# Side-chain edits in a minibinder against a TetR family regulator

The target was a transcriptional regulator of the TetR family, a group of bacterial DNA-binding proteins. Its site was largely helical, with a long hydrophobic surface leading to an arginine-rich end.

Target sequence: MTVAPPRPTERRTQAERSESMRQKLIEATLDCLVTDGYVGLTIGKVTERAGVSRGAPLHHFSSKSGLMEAAAREVVRRVSAKLVLAYEHSKDAPDPLEAFGLELWKTVFSAQEGILLGELTYASRREPEIHAIVQRLWTRIYITARRSAARYLGDVHPDLPPERVMFLSQWLMRGMAQDLHLGAPPELFEAYLKMWRRSLGGRSDVSSNSPEPGKFP

The starting minibinder had 66 residues and three helices, the third of which made most of the contacts.

Starting sequence: MQDELLKKILKRLEAEDLTKDGTDKLDDLIMQLFEAIGKEEDPQIKFIAWIIAITHYIFATWDDPD

Predicted complex (target, then binder):
Amino acid sequence: MTVAPPRPTERRTQAERSESMRQKLIEATLDCLVTDGYVGLTIGKVTERAGVSRGAPLHHFSSKSGLMEAAAREVVRRVSAKLVLAYEHSKDAPDPLEAFGLELWKTVFSAQEGILLGELTYASRREPEIHAIVQRLWTRIYITARRSAARYLGDVHPDLPPERVMFLSQWLMRGMAQDLHLGAPPELFEAYLKMWRRSLGGRSDVSSNSPEPGKFP
Amino acid sequence: MQDELLKKILKRLEAEDLTKDGTDKLDDLIMQLFEAIGKEEDPQIKFIAWIIAITHYIFATWDDPD
């Protein structure tokens, strides 16, 4: 006689239950940041929005700054996923780099993540623990960009190092995102991105006076 | 570029981050992406994939010491 089959594995482990709760708190934190800003964010509002017991934040996060670090990590995860989607939507365009930049503007910088990046950056000016989180993020991005460009991109135009172009591009989009609420027409921001793309040179569809070939891809 | 690799990376990012195993598998995929970037011939695709790889690497190594 065979023994009964093993019980289904539908039961979540304690680690899975704990991680699911942690994710609910992080998502609620991001929602509160969008709705109330950093100054208006409280543990109580996060708990209420997450629909969890009042003790849950203290169990998973010891402080508001711990929630903010987790929020920053989640923003990076969301941006990372949207970068892949933007590539998929732009790779076959006549100018993939232009299309990629416009897609990032539409789906990242002019969307929720733009608001969240703004709230984190603003908070970092006066909150030492937030400053440490944002400064570490920036430093790691820059060092990784410099080292990986040297290793994997090969020789590039000396006046347009890839890490510099990357930083200028995201700064432009973050700067434009700060002014979205002022009511400028959306086509204005896209026109600025196209001007920036043109200034980099390289691939061009045009009958216009072209930039010199080979300056930037 | 390996579109299959990018699809695997996207699936890992969209899943809930429940375990270390998930983040370790993301590390492996990101290193594969960097290697593919080195072999990519289209300079625009190369640059775009490089932006993707940096951002994913920062996420995957968030908790690593400096």
């Amino acid at each position: 006689m065979t023994v009964a089959p093993p019980r289904p594995t539908e039961r979540r482990t304690q680690a899975e239950r704990s991680e699911s709760m942690r994710q609910k708190l992080i998502e609620a934190t991001l929602d509160c940041l969008v709705t109330d800003g950093y100054v208006g964010l409280t543990i109580g509002k996060v708990t209420e929005r997450a629909g969890v017991s009042r003790g849950a934040p203290l169990h998973h996060f010891s402080s508001k700054s711990g929630l903010m670090e987790a929020a920053a990590r989640e923003v990076v995860r969301r941006v990372s996923a949207k970068l892949v989607l933007a590539y998929e939507h732009s790779k076959d365009a006549p100018d993939p780099l232009e299309a990629f930049g416009l897609e990032l503007w539409k789906t990242v910088f002019s969307a929720q993540e733009g608001i969240l990046l703004g709230e984190l950056t603003y908070a970092s000016r006066r909150e030492p623990e937030i400053h440490a989180i944002v400064q570490r993020l920036w430093t790691r991005i820059y060092i990784t960009a410099r080292r990986s460009a040297a290793r994997y991109l090969g020789d590039v135009h000396p006046d347009l190092p890839p890490e510099r172009v990357m930083f200028l591009s995201q700064w432009l989009m973050r700067g434009m995102a700060q002014d979205l609420h002022l009511g400028a027409p959306p086509e204005l921001f896209e026109a600025y991105l196209k001007m920036w793309r043109r200034s980099l040179g390289g691939r061009s569809d045009v009958s216009s006076n072209s930039p010199e070939p080979g300056k930037f891809p | 570029m390996q579109d299959e690799l990018l699809k695997k990376i996207l699936k890992r990012l969209e899943a809930e981050d429940l375990t270390k195993d998930g983040t370790d598998k993301l590390d492996d995929l990101i290193m594969q992406l960097f290697e593919a970037i080195g072999k990519e011939e289209d300079p625009q695709i190369k640059f775009i994939a490089w932006i993707i790889a940096i951002t994913h690497y920062i996420f995957a190594t968030w908790d690593d010491p400096d």

All structures and changes in binding described here came from computation, not experiment. Each step was built on, and compared with, the best variant so far, called the working design. Edited positions always belong to the binder.

## Q to Y at position 44, F to W at position 47

Binder Q44 hydrogen-bonded to target D95 and the backbone of L97 and P217, while binder F47 lay against target L97, P162, V165 and F216. With both enlarged, the predicted effect was neutral.

The tyrosine touched target L97 and R203 without those hydrogen bonds, and the tryptophan lost F216. New packing may have offset the losses. Neither edit was kept.

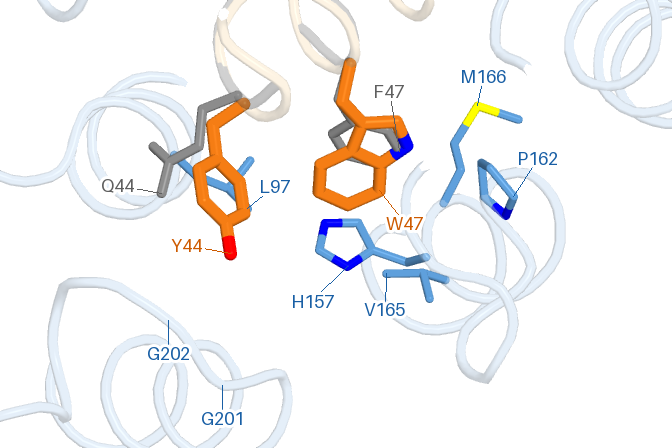
Q to Y at position 44 and F to W at position 47, with old side chains gray, new ones orange and target residues, including L97, P162 and V165, blue. In every panel, a dashed line is a polar contact in that particular model; the description keeps to bonds found in a majority of the models.

## F to Y at position 34

This step added a hydroxyl to a second-helix ring that rested on target S148 and Y152. The variant performed about as well as the working design in silico and was set aside.

The tyrosine had the same neighbors and formed no hydrogen bond with them, so its hydroxyl probably contributed little.

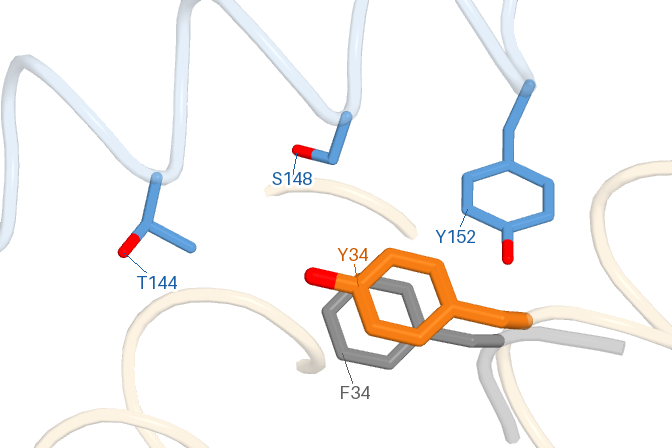
F to Y at position 34, beside target T144, S148 and Y152.

## I to V at position 52, T to W at position 61

Binder I52 sat against target L83, V84 and Y87, and binder T61 hydrogen-bonded to target R140 through both side chain and backbone. Predicted binding was essentially unchanged by the pair, which was dropped.

The valine retained target L83 and exchanged its other partners for F100. The tryptophan preserved only the backbone bond, suggesting that the threonine hydroxyl was dispensable.

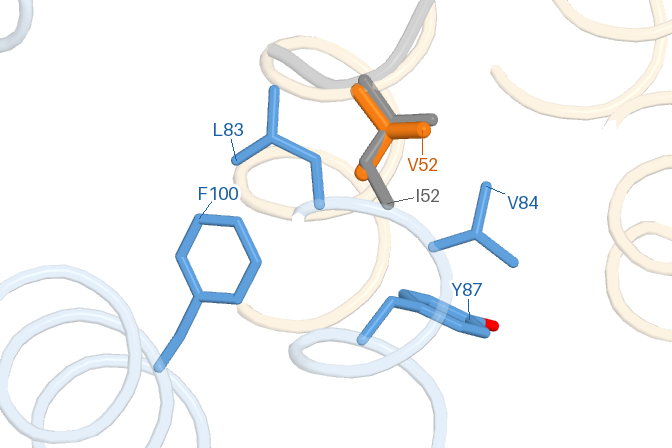
I to V at position 52, among target L83, V84, Y87 and F100.

## I to T at position 51, H to V at position 56

Midway along the binder's third helix, I51 contacted target L83 and M166. Binder H56 leaned on target S80 and hydrogen-bonded to its backbone. The double edit outperformed the working design in silico by a wide margin and replaced it.

The threonine touched only target M166, and the valine just grazed S80. Nearby, binder F47 reached target M166, and binder T55 traded packing on target S80 for a backbone hydrogen bond. Smaller side chains may have let the helix settle better, perhaps sparing the cost of burying a polar histidine. Neither edit was tried alone, so the credit could not be divided.

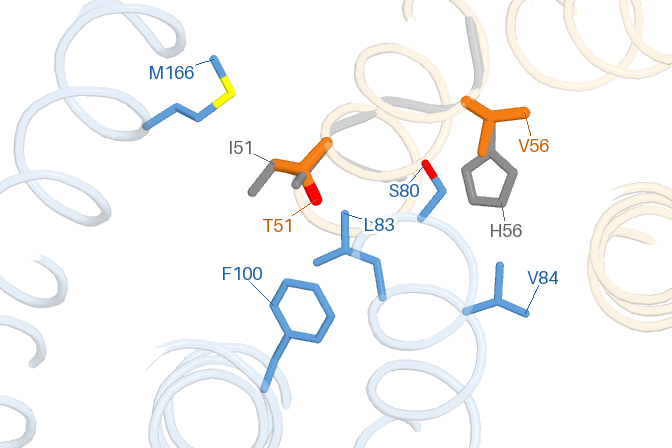
I to T at position 51 and H to V at position 56, with target S80, L83 and M166.

## I to V at position 45

Early in the third helix, the isoleucine met target Y87, K91 and P96. Shortening it made no appreciable difference to predicted binding, and the working design stood.

The valine reached only Y87, which suggested that the other contacts from this position mattered little.

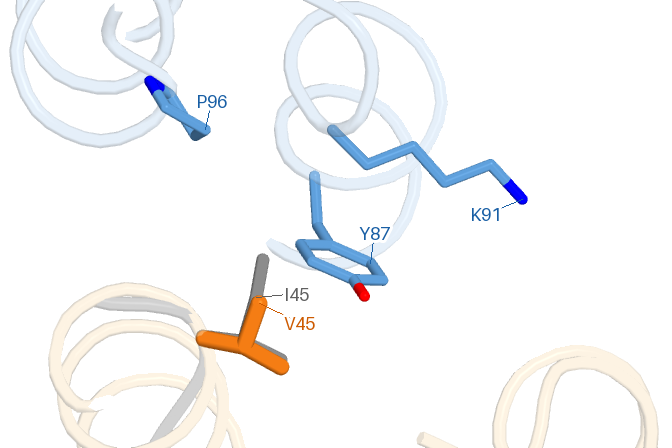
I to V at position 45, near target Y87, K91 and P96.

## E to Q at position 14, D to T at position 64

Two acidic residues lost their charge. Binder E14 had only brushed target R77, while the backbone of binder D64 had hydrogen-bonded to target R136 and R140. The variant was expected to bind about equally well and was not adopted.

The glutamine remained marginal, and the threonine lost both bonds. This part of the binder's tail was probably a loose attachment.

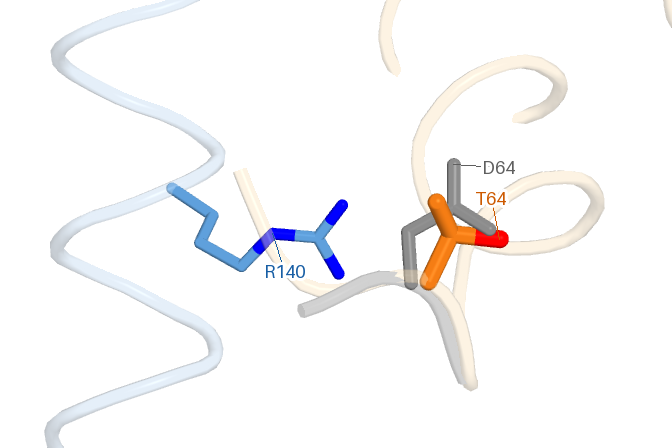
D to T at position 64, next to target R140.

## I to T at position 58

A small polar residue replaced an isoleucine lying against target R140 and I141. In silico, the two designs were about level, so isoleucine stayed.

The threonine lost R140 but held I141, possibly because its methyl group preserved enough of the nonpolar contact.

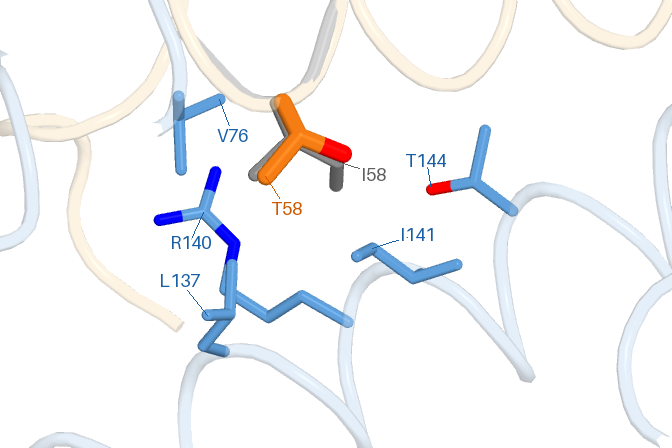
I to T at position 58, with target L137, R140 and I141.

## E to N at position 16

The glutamate, in the loop after the binder's first helix, had no consistent contact with the target. The predicted effect of asparagine was positive, and this variant became the working design.

The new side chain rested against target R77. Elsewhere, binder I54 gained contact with target I141, and the backbone of binder F59 hydrogen-bonded to target R73. A short, neutral amide may have fitted beside the arginine more easily, and removing the charge may have eased repulsion from nearby target E74.

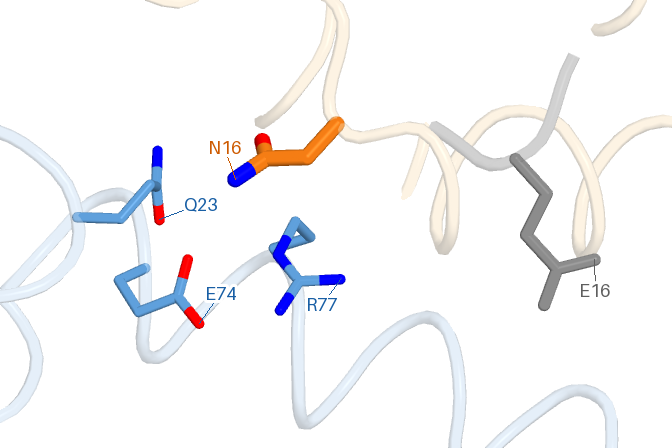
E to N at position 16, with the old binder overlaid on the new pose, near target Q23, E74 and R77.

## I to V at position 48

This isoleucine nestled among target Y87, P96, L97 and F100. Trimming it left predicted binding much as it was, and the edit was not retained.

Only the P96 contact disappeared from that group. Valine apparently still covered enough of this hydrophobic patch.

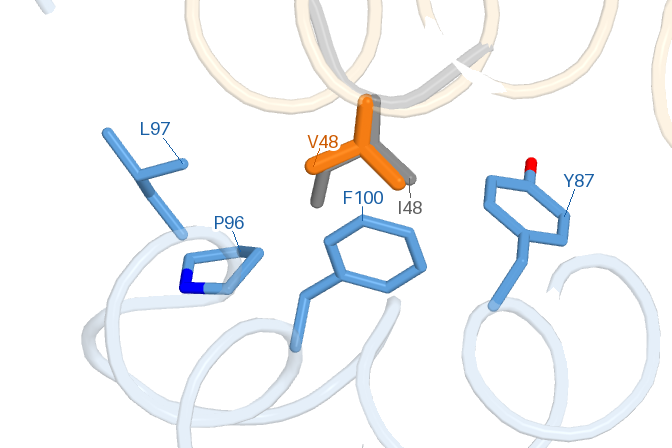
I to V at position 48, among target Y87, P96, L97 and F100.

## G to K at position 38, T to V at position 55

Binder G38 scarcely reached target Y152, whereas binder T55 touched target L83 and made a backbone hydrogen bond to S80. Together the edits had a neutral predicted effect, and neither was carried forward.

The lysine lay against Y152, while the valine kept L83 without the bond to S80. A small gain and a small loss may have cancelled, or both may have been unimportant.

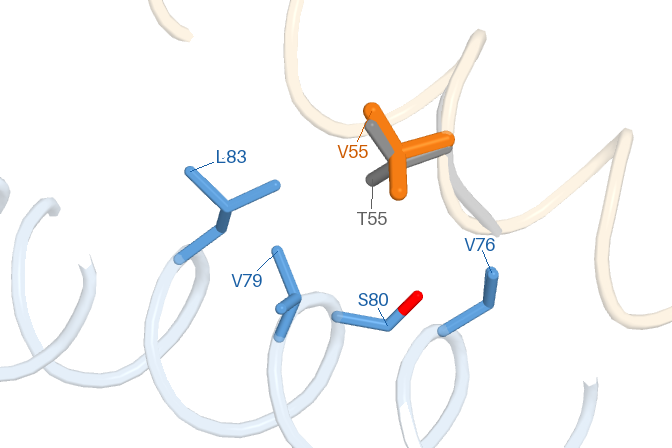
T to V at position 55, facing target V76, S80 and L83.

## T to I at position 55, F to W at position 59

Binder T55, with its links to target S80 and L83, was edited along with binder F59, which lay on target R73 and R77. The bulkier variant roughly matched the working design in silico and did not replace it.

The isoleucine touched target L83 and I141. The tryptophan added V76 and a hydrogen bond to the R73 backbone. However, the S80 bond vanished and binder T51 lost target M166, so the extra bulk may simply have redistributed contact.

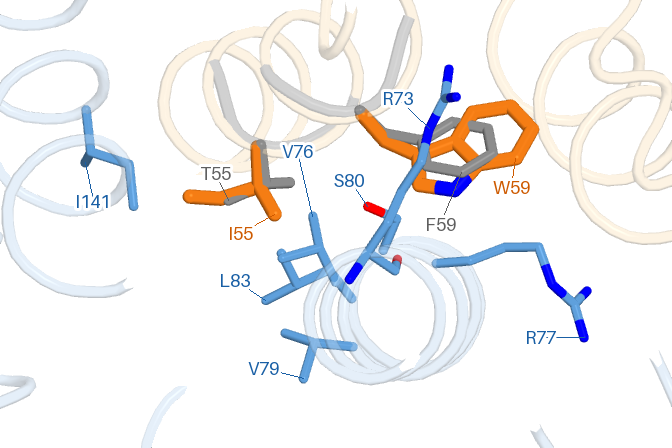
T to I at position 55 and F to W at position 59, with target R73, V76, R77, L83 and I141.

## D to P at position 3, F to D at position 59

Binder D3 hydrogen-bonded to target Y87 and formed a salt bridge with K91. Toward the other end of the site, binder F59 covered target R73 and R77. With both replaced, the variant was expected to be a much weaker binder and was rejected.

The proline made no lasting contact, and binder L6 lost target V84. The new aspartate formed a salt bridge with R73 and still touched R77. A small carboxylate is costly to strip of water and may have been a poor substitute for a ring against the long arginine side chains, although this step alone could not separate the two edits.

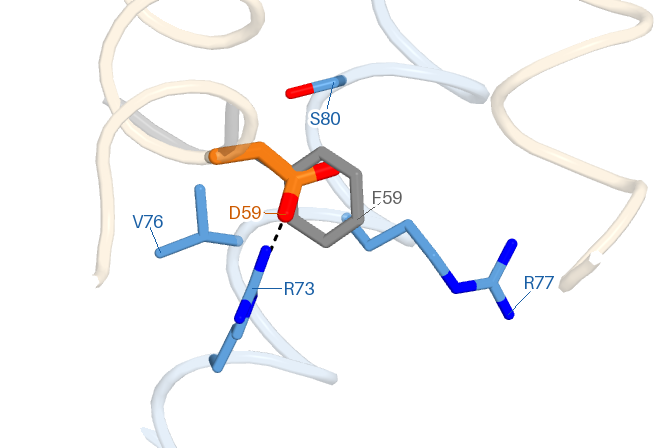
F to D at position 59, beside target R73, V76 and R77.

## L to V at position 6

In the first helix, this leucine contacted target V84 and Y87. No clear change in predicted binding followed its replacement, and leucine was retained.

The valine reached both residues, so a shorter hydrophobic side chain seemed sufficient.

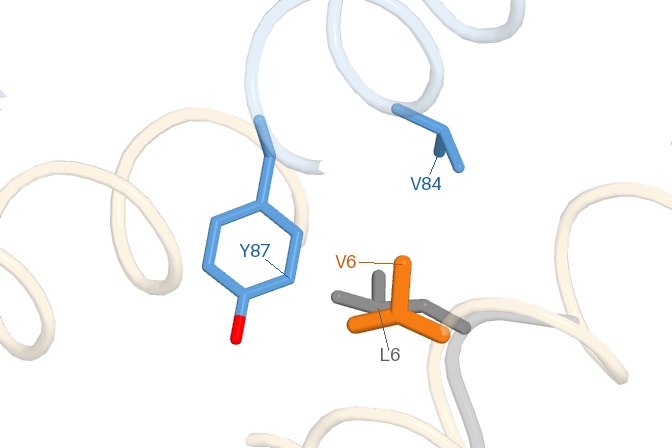
L to V at position 6, against target V84 and Y87.

## Q to M at position 2, F to V at position 47

Binder Q2 only skimmed target Y87, while the ring of binder F47 met target L97, P162, M166 and F216. The computed outcome was a near tie, leaving the working design in place.

The methionine stayed peripheral, and the valine made only a glancing contact with P162. The contacts did not explain why losing so much packing cost so little.

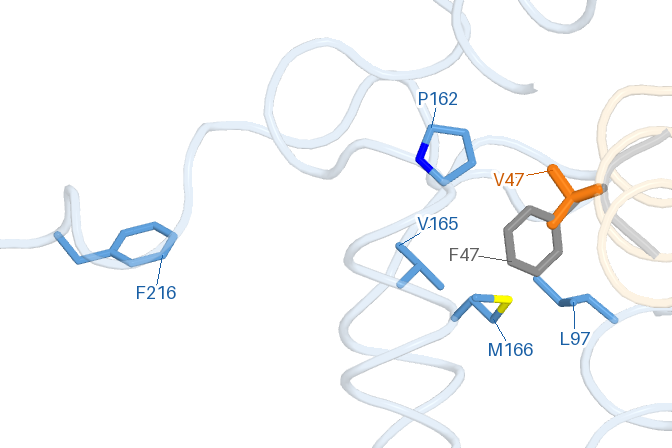
F to V at position 47, with target L97, P162, M166 and F216.

## D to P at position 3, F to W at position 59

Proline again replaced the aspartate that engaged target Y87 and K91, this time with tryptophan replacing the phenylalanine on target R73 and R77. The predicted effect was neutral, and the pair was not kept.

The proline again lacked a stable partner, while the tryptophan covered both arginines and target V76. Since proline was tolerated here, aspartate at position 59 was the likelier cause of the earlier large drop.

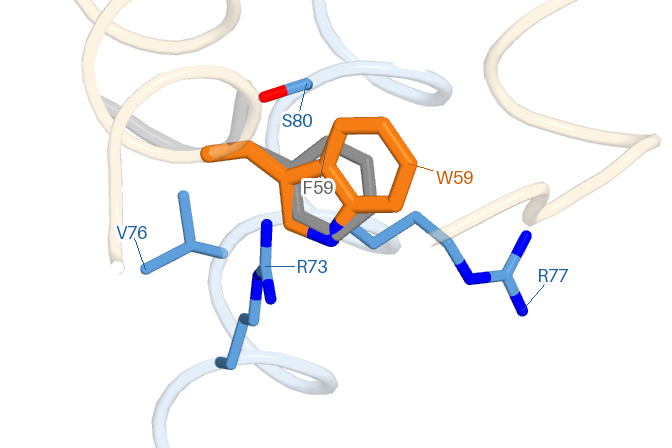
F to W at position 59, beside target R73, V76 and R77.

## G to Y at position 38

This second-helix glycine had minimal contact with target Y152. The tyrosine variant was on a par with the working design in silico and was set aside.

Its ring rested on Y152, as lysine had done. That contact was perhaps too exposed to add much.

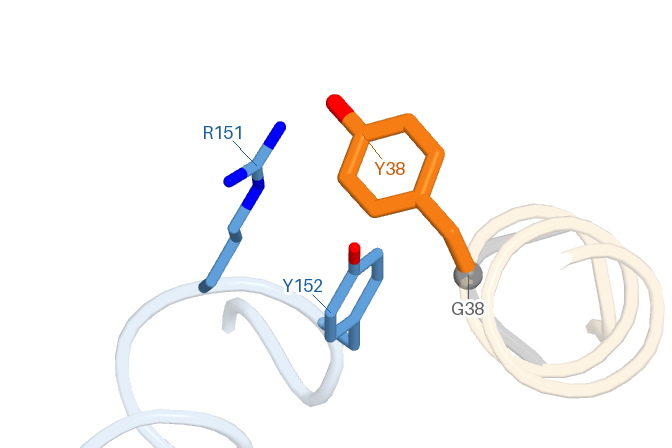
G to Y at position 38, near target R151 and Y152.

## The final design

The best design overall carried I to T at position 51, H to V at position 56 and E to N at position 16. It was expected to be a far stronger binder than the start, and its interface was modelled with confidence.

Final sequence: MQDELLKKILKRLEANDLTKDGTDKLDDLIMQLFEAIGKEEDPQIKFIAWTIAITVYIFATWDDPD

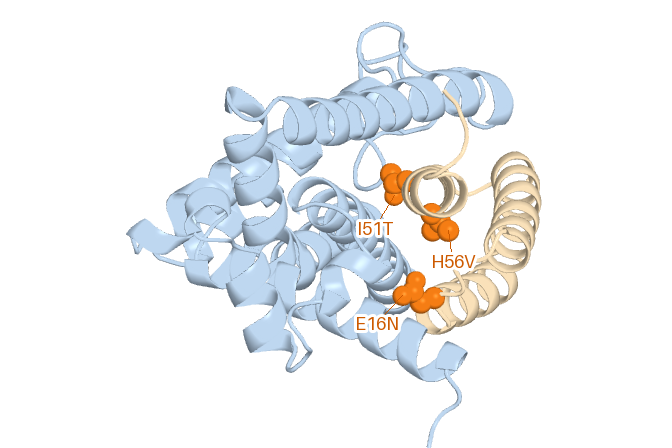
The final complex, with the target pale blue, the binder pale orange and side chains that differ from the start as orange spheres.

## What this target wanted from a binder

The predictions favored a mostly hydrophobic third helix. Binder I48 and I52 covered the patch around target L83, Y87 and F100, while binder W50 and I54 lay against target A145 and M166. Just beyond the helix, binder W62 sat on target V76 and L137 and hydrogen-bonded to E69. Positions 50, 54 and 62 were never edited, so their importance was inferred from contacts alone.

The preferred variants paired a small threonine and valine at binder positions 51 and 56, and had neutral asparagine in place of glutamate at 16, beside target R77. An aromatic ring suited position 59. Aspartate there appeared to be the main thing to avoid, despite its salt bridge. Extra bulk at 34 or 38 brought no predicted benefit, and valine was tolerated individually at 6, 45 and 48.